Nanobody design against a Saccharopolyspora GNAT family acetyltransferase

Target sequence: MTITIEPASPDSAPAQRLLQALHTEQIELYGHADPAEAVIAEFTPPHGVFLLAYFEKEPVGCGGIRTFARGVAEVRKMFVRPDQRGSGIGRRILADLEKFAADPELIGAKRIRLETGIRNTSAIGLYDSSGYAAIDSYVPGRTEVNVAREKQIG

Starting nanobody, numbered sequentially along the chain: QVQLVESGGGSVQAGGSLRLSCAASGNTSILKFMGWFRQGPGKEREGVASIFLKYGIPYYTDSVKGRFTISQDNAKNTIYLQMNSLKPEDTAMYFCAGMSIISPLILKPELYDYWGRGTQVTVSS

A model of the two together, with the target as the first chain:
């Protein structure tokens, strides 16, 4: 029984279900969420890539990497179904996103950044244990509810 | 200097399946995407499916999602289109094409530089 991770379009049916689940969870836990829709162009080469994680043939997680600025990529839309957490799926998705971020035929990034909710201690723990360091929040209007992280990759 | 040769077309009844193949030869390392396009009677050529060759990322037009699957065999420089649950409106000349740039407009025929001669698919009701 294995976890497989593969690129996919964010408009595929499995991706849409996971993105909607992420949105619903954010509303329930934090009272607000970014839009559920992923802008397809942001996660299409050369701008970015979107990944799905499967347990056997069941989609259980996702994550995206997009161009943020020249030399900088941004992690977005990280989600693992609650019933599948604690088995390293999120870490595997993140590792693959970093590989795609570094690819010069895609983003060619030297840095990867993200913001996540200040109360999302499991996500913060994932990023901190993956070599990300704290930086100032960069999304306007979010400094009191988000934290930001960044990793040098090249 | 890239040549694309399609095969696998033919006639089937509605609900049937066909598998198209496209073998690339020549300077194939310049290709970033390969895909399938089709042109039905009296219609313009439209994108069906394409694949980003480096990572095998597939893309589909809406009307074929869930029925068609694009795949690749890098060892043979070949892509495939598995077409299931065929409908009469899938009847068309199917063309293999290659794009040498990386662009998010991956189902737009005008961005593809290399074209095969096409293979006919006919679906009877």
């Amino acid at each position: 029984m294995t976890i497989t991770i593969e690129p996919a379009s964010p408009d595929s049916a499995p991706a849409q279900r996971l993105l909607q689940a992420l949105h619903t969870e954010q509303i329930e836990l934090y009272g607000h969420a970014d839009p559920a829709e992923a802008v397809i162009a942001e996660f299409t080469p050369p701008h970015g890539v979107f990944l799905l994680a499967y347990f056997e043939k069941e989609p259980v997680g996702c994550g995206g990497i997009r161009t943020f600025a020249r030399g900088v990529a941004e992690v977005r839309k990280m989600f693992v179904r609650p019933d599948q957490r604690g088995s390293g799926i999120g870490r595997r998705i993140l590792a693959d996103l970093e590989k795609f971020a570094a690819d010069p035929e895609l983003i060619g990034a030297k840095r990867i950044r993200l913001e996540t909710g200040i109360r999302n201690t499991s996500a913060i723990g994932l990023y901190d244990s993956s070599g990300y360091a704290a930086i100032d929040s960069y999304v306007p209007g979010r400094t009191e509810v988000n934290v930001a992280r960044e990793k040098q990759i090249g | 200097q890239v040549q694309l040769v399609e095969s696998g077309g033919g006639s089937v009844q509605a609900g049937g399946s066909l598998r198209l193949s496209c073998a690339a030869s020549g300077n194939t390392s310049i290709l970033k995407f390969m895909g399938w396009f089709r042109q039905g009677p009296g219609k313009e050529r439209e994108g069906v499916a394409s694949i980003f060759l480096k990572y095998g990322i597939p893309y589909y037009t809406d009307s074929v999602k869930g029925r068609f699957t694009i795949s690749q065999d890098n060892a043979k420089n070949t892509i495939y289109l598995q077409m299931n649950s065929l409908k009469p409106e899938d009847t068309a000349m199917y063309f293999c094409a290659g794009m040498s740039i990386i662009s998010p407009l991956i189902l737009k025929p005008e961005l593809y530089d290399y074209w095969g001669r096409g293979t006919q698919v006919t679906v009877s009701s």

All structures and binding effects described here are inferred by computation, not measured.

1. What would you expect Lys32Arg, Phe33Ile and Tyr55Asp together to do to binding? In the binder's CDR1, Lys32 forms a salt bridge with target Glu105, and Phe33 grazes target Pro45. In CDR2, Tyr55 lies against target Phe100, Asp103 and Leu106, hydrogen-bonding to Asp103. They probably weaken it greatly: no reliable complex is predicted, and the starting design remains the reference. Replacing a ring with a negative charge beside target Asp103 is a plausible cause, though the substitutions cannot be judged separately.

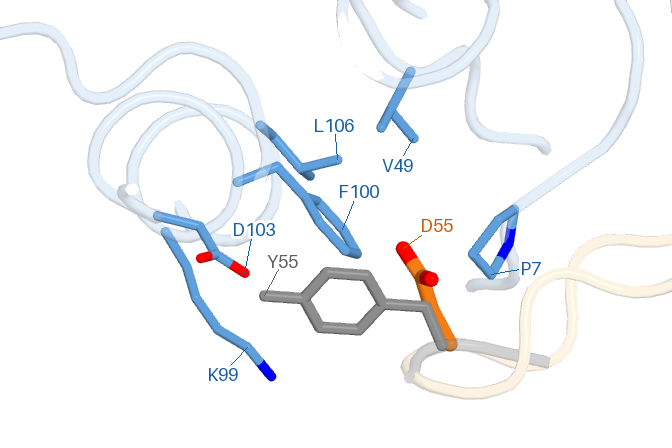
Tyr55Asp laid onto the earlier pose near target Phe100, Asp103 and Leu106, with the old side chain gray, the new one orange and target residues blue. In every panel, a dashed line is a polar contact in that particular model; the description keeps to bonds found in a majority of the models.

2. Is complex formation favoured or disfavoured by Phe33Trp, Phe52Tyr and Ile102Asn? Binder Phe33 only brushes target Pro45, Phe52 in CDR2 rests on target Pro45 and Leu106, and Ile102 in CDR3 meets target Pro45, Pro46 and Glu105. It is predicted to be favoured, and this candidate becomes the reference. Trp33 packs against target Thr44 and Pro45, Tyr52 keeps its predecessor's partners, and Asn102 touches Pro46 while hydrogen-bonding to the Glu105 backbone. Binder Tyr59 also gains contact with target Ile40 and a hydrogen bond to the Phe43 backbone. Broader ring packing and better polar pairing may share the credit.

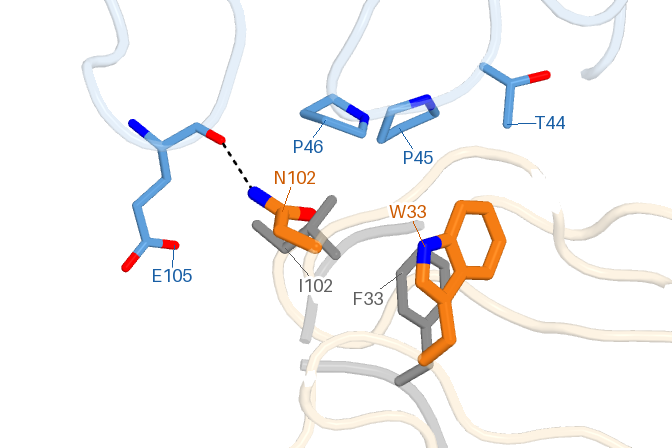
Ile102Asn and Phe33Trp with target Thr44, Pro45, Pro46 and Glu105.

3. What does Pro104Asn do to the strength of the complex? This CDR3 proline sits against target Thr44, Pro46 and His47. The substitution strengthens the modelled complex and is carried forward. Asn104 keeps the Thr44 contact and hydrogen-bonds to the backbone of target Ala41. Its amide can donate a hydrogen bond, as proline cannot, which may compensate for the packing given up.

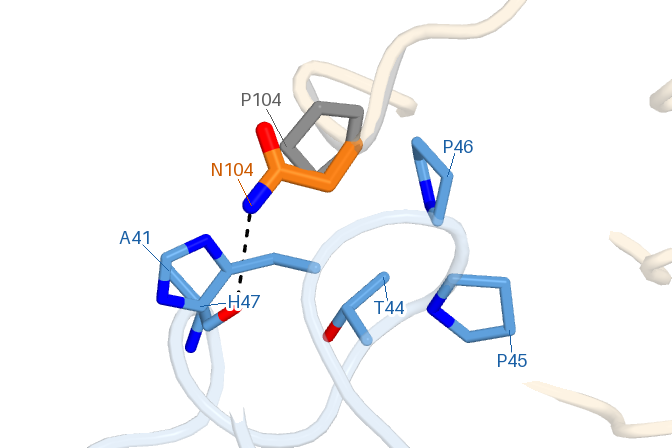
Pro104Asn with target Ala41, Thr44, Pro46 and His47.

4. Would you expect Asn102His to loosen the binder's hold? Binder Asn102 touches target Pro46 and bonds to the backbone of target Glu105. Yes, the predicted hold loosens, so Asn102 stays. Histidine retains the Pro46 contact without the hydrogen bond. Binder Ile57 picks up target Pro45, but binder Lys32 loses its salt bridge, and Tyr59 loses its links to target Phe43 and Thr44. The bulkier ring probably cannot reproduce the amide's geometry and unsettles the wider interface.

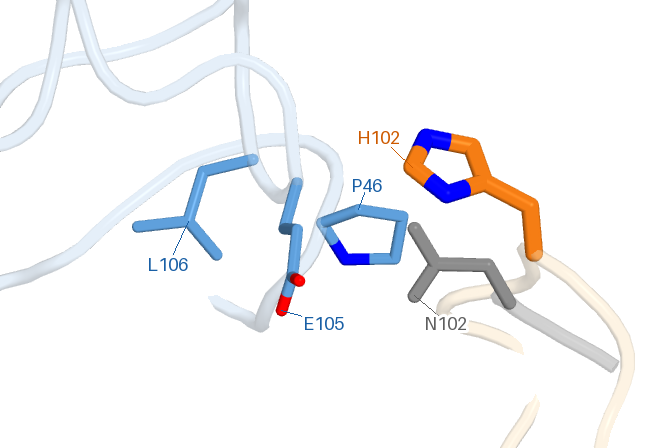
Asn102His with target Pro46, Glu105 and Leu106.

5. Does binding rise after Asn104Leu? Binder Asn104 bonds to the backbone of target Ala41 and leans on target Thr44. No, computed binding falls sharply, with no dependable pose, and the reference stands. Leucine resembles asparagine in outline, but its side chain cannot hydrogen-bond. Since proline was tolerated here, that loss is unlikely to be the whole story; leucine's projecting methyl groups may also fit poorly.

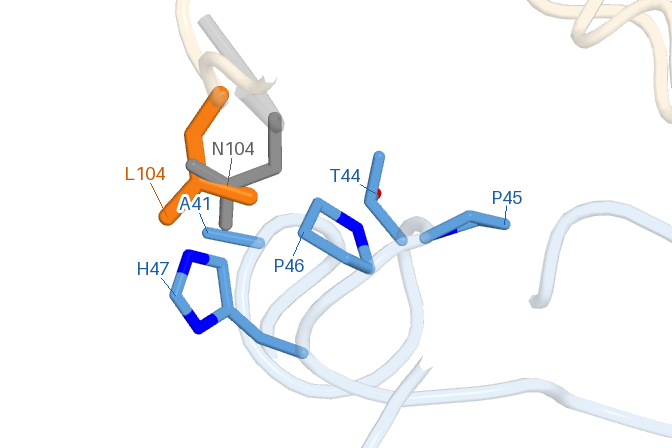
Asn104Leu with target Ala41, Thr44, Pro45 and Pro46.

6. Would Asn102Asp with Asn104Leu leave the nanobody binding any differently from the reference? These binder asparagines bond to the target backbone at Glu105 and Ala41, respectively. Yes, it is expected to bind far more weakly, and neither substitution is kept. No convincing arrangement emerges. Aspartate might be repelled by target Glu105, but Leu104 alone already has this effect, so we learn little about position 102.

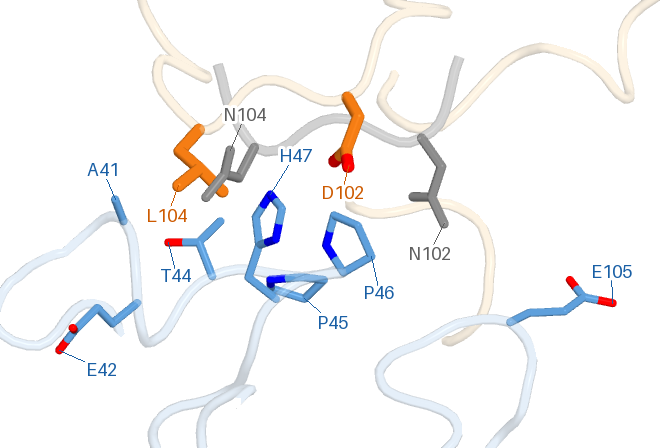
Asn104Leu and Asn102Asp with target Ala41, Thr44, Pro46 and Glu105.

7. What effect would you anticipate from Tyr55Val? The binder's tyrosine covers target Phe100 and Leu106 and hydrogen-bonds to target Asp103. It probably weakens binding, and Tyr55 is retained. The pose shifts, leaving Val55 against target Glu105, while binder Ile57 moves onto Phe100 and Leu106 and binder Tyr52 reaches Pro46. Salt bridges from binder Lys32 to target Glu105 and from binder Lys54 to target Asp103 disappear, as does Tyr59's bond to target Phe43. Valine seems too short to cover the hydrophobic patch, and it has no hydroxyl for Asp103.

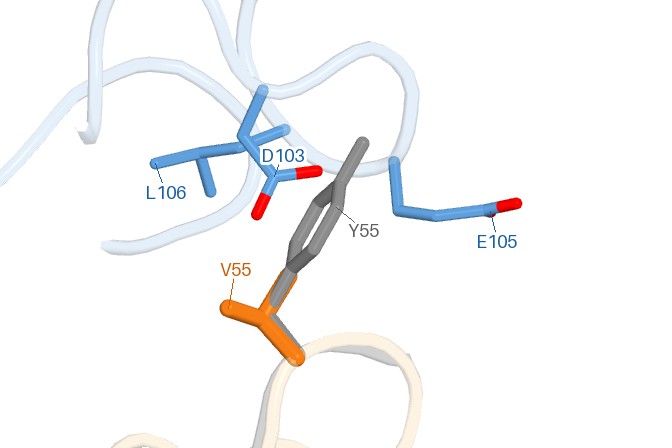
Tyr55Val, with the old binder laid onto the new pose, beside target Asp103, Glu105 and Leu106.

8. Do Ile57Thr and Asn102Asp favour or disfavour the complex? Ile57, in CDR2, lies on target Pro7 and Ala8, while binder Asn102 meets target Pro46 and the Glu105 backbone. They strongly disfavour it in the prediction, which finds no trustworthy binding position, and both are dropped. Threonine offers less nonpolar surface, and aspartate removes a hydrogen-bond donor while adding negative charge near a glutamate. Either could be responsible.

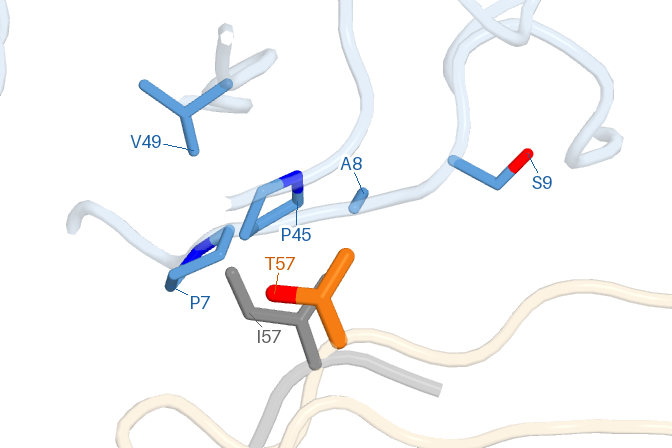
Ile57Thr with target Pro7, Ala8, Ser9 and Val49.

9. How do Tyr52Met and Asn104Trp affect the strength of the complex? Binder Tyr52 spans target Pro45 and Leu106, and binder Asn104 engages target Ala41 and Thr44. They are predicted to weaken it greatly, so the reference is unchanged. The candidate finds no credible pose. Tryptophan may be too large for a spot that accepts asparagine and proline, and flexible methionine may cover Pro45 less well than a flat ring.

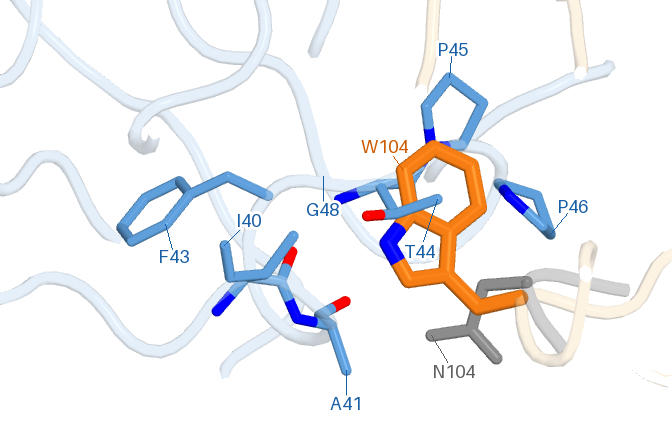
Asn104Trp laid onto the earlier pose, with target Ile40, Ala41, Phe43 and Thr44.

10. Would you expect Trp33Ile, Tyr52Asn and Asn102Ala to loosen the hold? Binder Trp33 and Tyr52 both rest on target Pro45, also reaching Thr44 and Leu106 respectively, and binder Asn102 meets target Pro46 and Glu105. Yes, the modelled hold loosens greatly, and none is adopted. Ile33 makes no lasting contact, Asn52 only skims Pro45, and Ala102 keeps just Pro46. Binder Tyr55 and Ile57 move onto Pro45, but Tyr59 leaves it and loses its hydrogen bond, and Lys32 loses its salt bridge. The smaller side chains probably leave this target loop poorly enclosed.

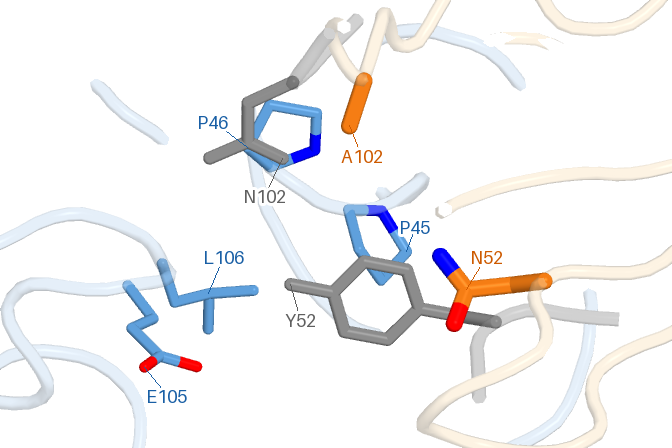
Tyr52Asn and Asn102Ala with target Pro45, Pro46, Glu105 and Leu106.

11. Can you tell whether binding rises after Trp33Tyr and Asn102Tyr? Binder Trp33 lies over target Thr44 and Pro45, and binder Asn102 links target Pro46 with the Glu105 backbone. Predicted binding falls steeply, with no reliable docking, and the reference stays. Position 33 previously accommodated phenylalanine, whereas a ring at 102 has already fared poorly. Crowding by Tyr102 is therefore the likelier explanation, though it is not tested alone.

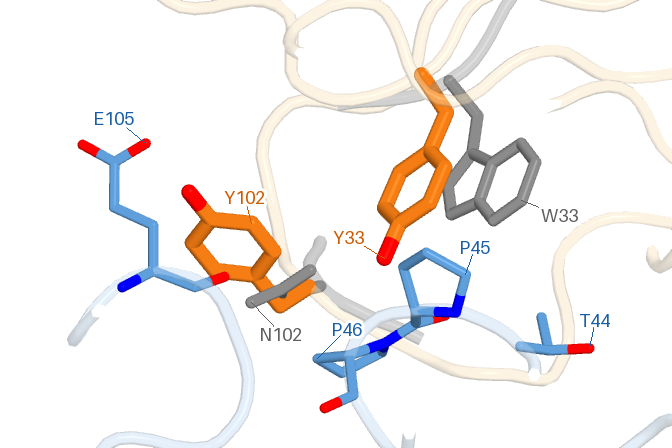
Asn102Tyr and Trp33Tyr with target Thr44, Pro45, Pro46 and Glu105.

12. Would Tyr55Val, Tyr59Arg and Ser103Ala make binding differ from the reference? Binder Tyr55 engages target Phe100, Asp103 and Leu106. Tyr59, in CDR2, nestles among target Ser9, Ile40, Thr44 and Pro45 and bonds to the Phe43 backbone. Ser103, in CDR3, grazes target Pro45 and Pro46. Yes, computed binding is far weaker, with no settled pose, and the candidate is discarded. Val55 alone was less damaging, so the other substitutions probably add to the harm. The main suspect is arginine, which replaces a well-surrounded ring with a flexible, charged chain.

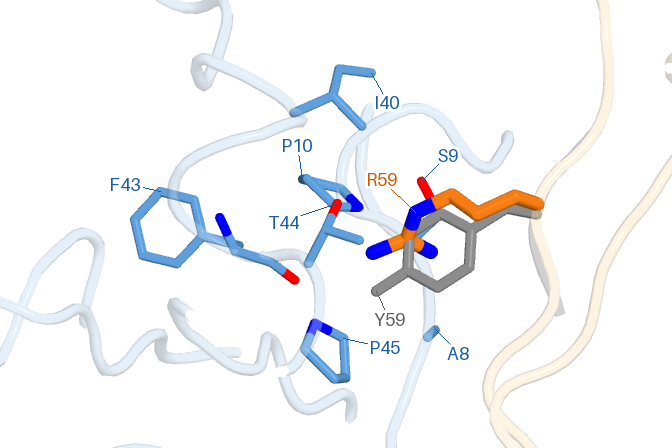
Tyr59Arg laid onto the earlier pose, with target Ser9, Ile40, Phe43, Thr44 and Pro45.

13. What do you suppose Asn102Gly and Asn104Asp do to binding? Besides bonding to the target backbone at Glu105 and Ala41, these binder residues touch Pro46 and Thr44. They probably weaken it greatly, and both asparagines remain. Gly102 hardly reaches Pro46, and Asp104 touches Ala41 without bonding to it. Binder Ile57 gains contact with target Pro45 as Tyr59 loses it. Glycine has no side chain, and charged aspartate cannot donate to a backbone carbonyl, so the missing amides are a plausible cause.

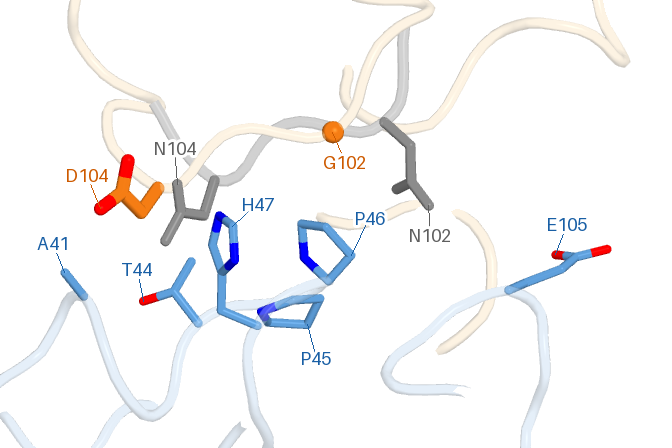
Asn104Asp and Asn102Gly with target Ala41, Thr44, Pro46 and Glu105.

14. Is association favoured or disfavoured by Leu105Tyr and Ile106Pro? In the binder's CDR3, Leu105 has no persistent target contact, and Ile106 rests on target Thr44. The prediction is that it is favoured, making this candidate the reference. Tyr105 reaches target Ala41, and Pro106 preserves the Thr44 contact. The ring adds packing surface and the proline may stiffen the loop, although their contributions are not separated.

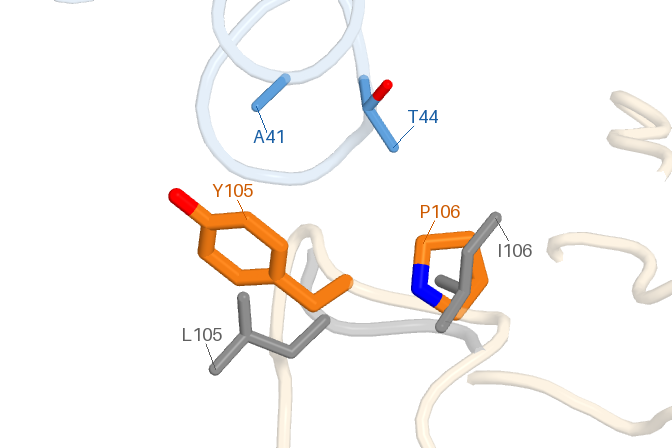
Ile106Pro and Leu105Tyr with target Ala41 and Thr44.

15. What do Ser103Gln and Asn104Pro do to the strength of the complex? Binder Ser103 brushes target Pro45 and Pro46, while binder Asn104 bonds to target Ala41 and now touches both Thr44 and His47. Nothing notable is predicted, and the reference is kept. Gln103 remains marginal, and Pro104 packs against target Thr44, Pro46 and His47 without the Ala41 bond. Binder Asn102 also loses its hydrogen bond, and Tyr59 parts from target Ile40 and Pro45. The contacts do not explain why these losses cost so little, or why proline fares better here than earlier.

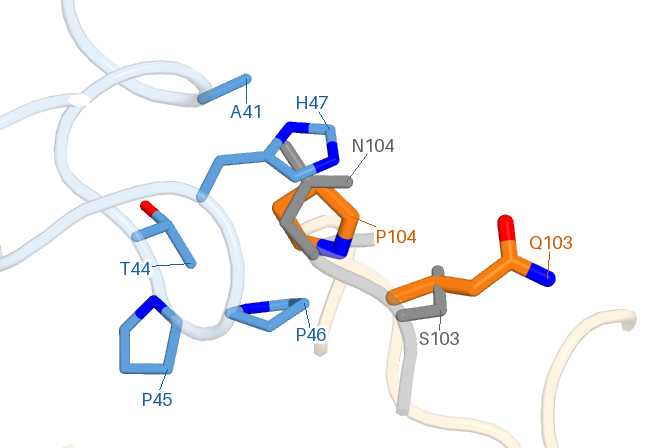
Asn104Pro and Ser103Gln with target Ala41, Thr44, Pro46 and His47.

The best design is candidate 14, carrying Phe33Trp, Phe52Tyr, Ile102Asn, Pro104Asn, Leu105Tyr and Ile106Pro. It is predicted to bind far better than the start, through a confidently modelled interface.

Final sequence: QVQLVESGGGSVQAGGSLRLSCAASGNTSILKWMGWFRQGPGKEREGVASIYLKYGIPYYTDSVKGRFTISQDNAKNTIYLQMNSLKPEDTAMYFCAGMSINSNYPLKPELYDYWGRGTQVTVSS

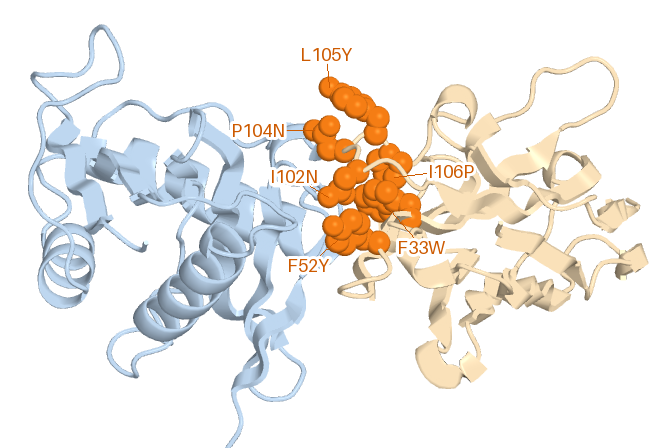
The whole final complex, with the target pale blue, the binder pale orange and side chains that differ from the start as orange spheres.

What does this target want from a binder? The predictions favour aromatic residues at binder positions 33, 52 and 59 around target Thr44 and Pro45, with nonpolar Ile57 against target Pro7 and Pro45. They favour tyrosine at binder position 55, covering target Phe100 and Leu106 while bonding to Asp103. Binder Lys54 and Lys65 complement target Asp103, Glu105 and Asp11, though neither lysine is varied.

In CDR3, the preference is for small, neutral amides at 102 and 104 that can bond to the target backbone, although proline at 104 does about as well in one combination. Tyr105 and Pro106 are favoured as a pair, against target Ala41 and Thr44. The predictions argue against rings at 102, leucine at 104 and valine at 55. Less certainly, since these changes come only in combinations, they discourage tryptophan at 104, removing the rings around target Pro45, and aspartate at binder positions 55, 102 or 104.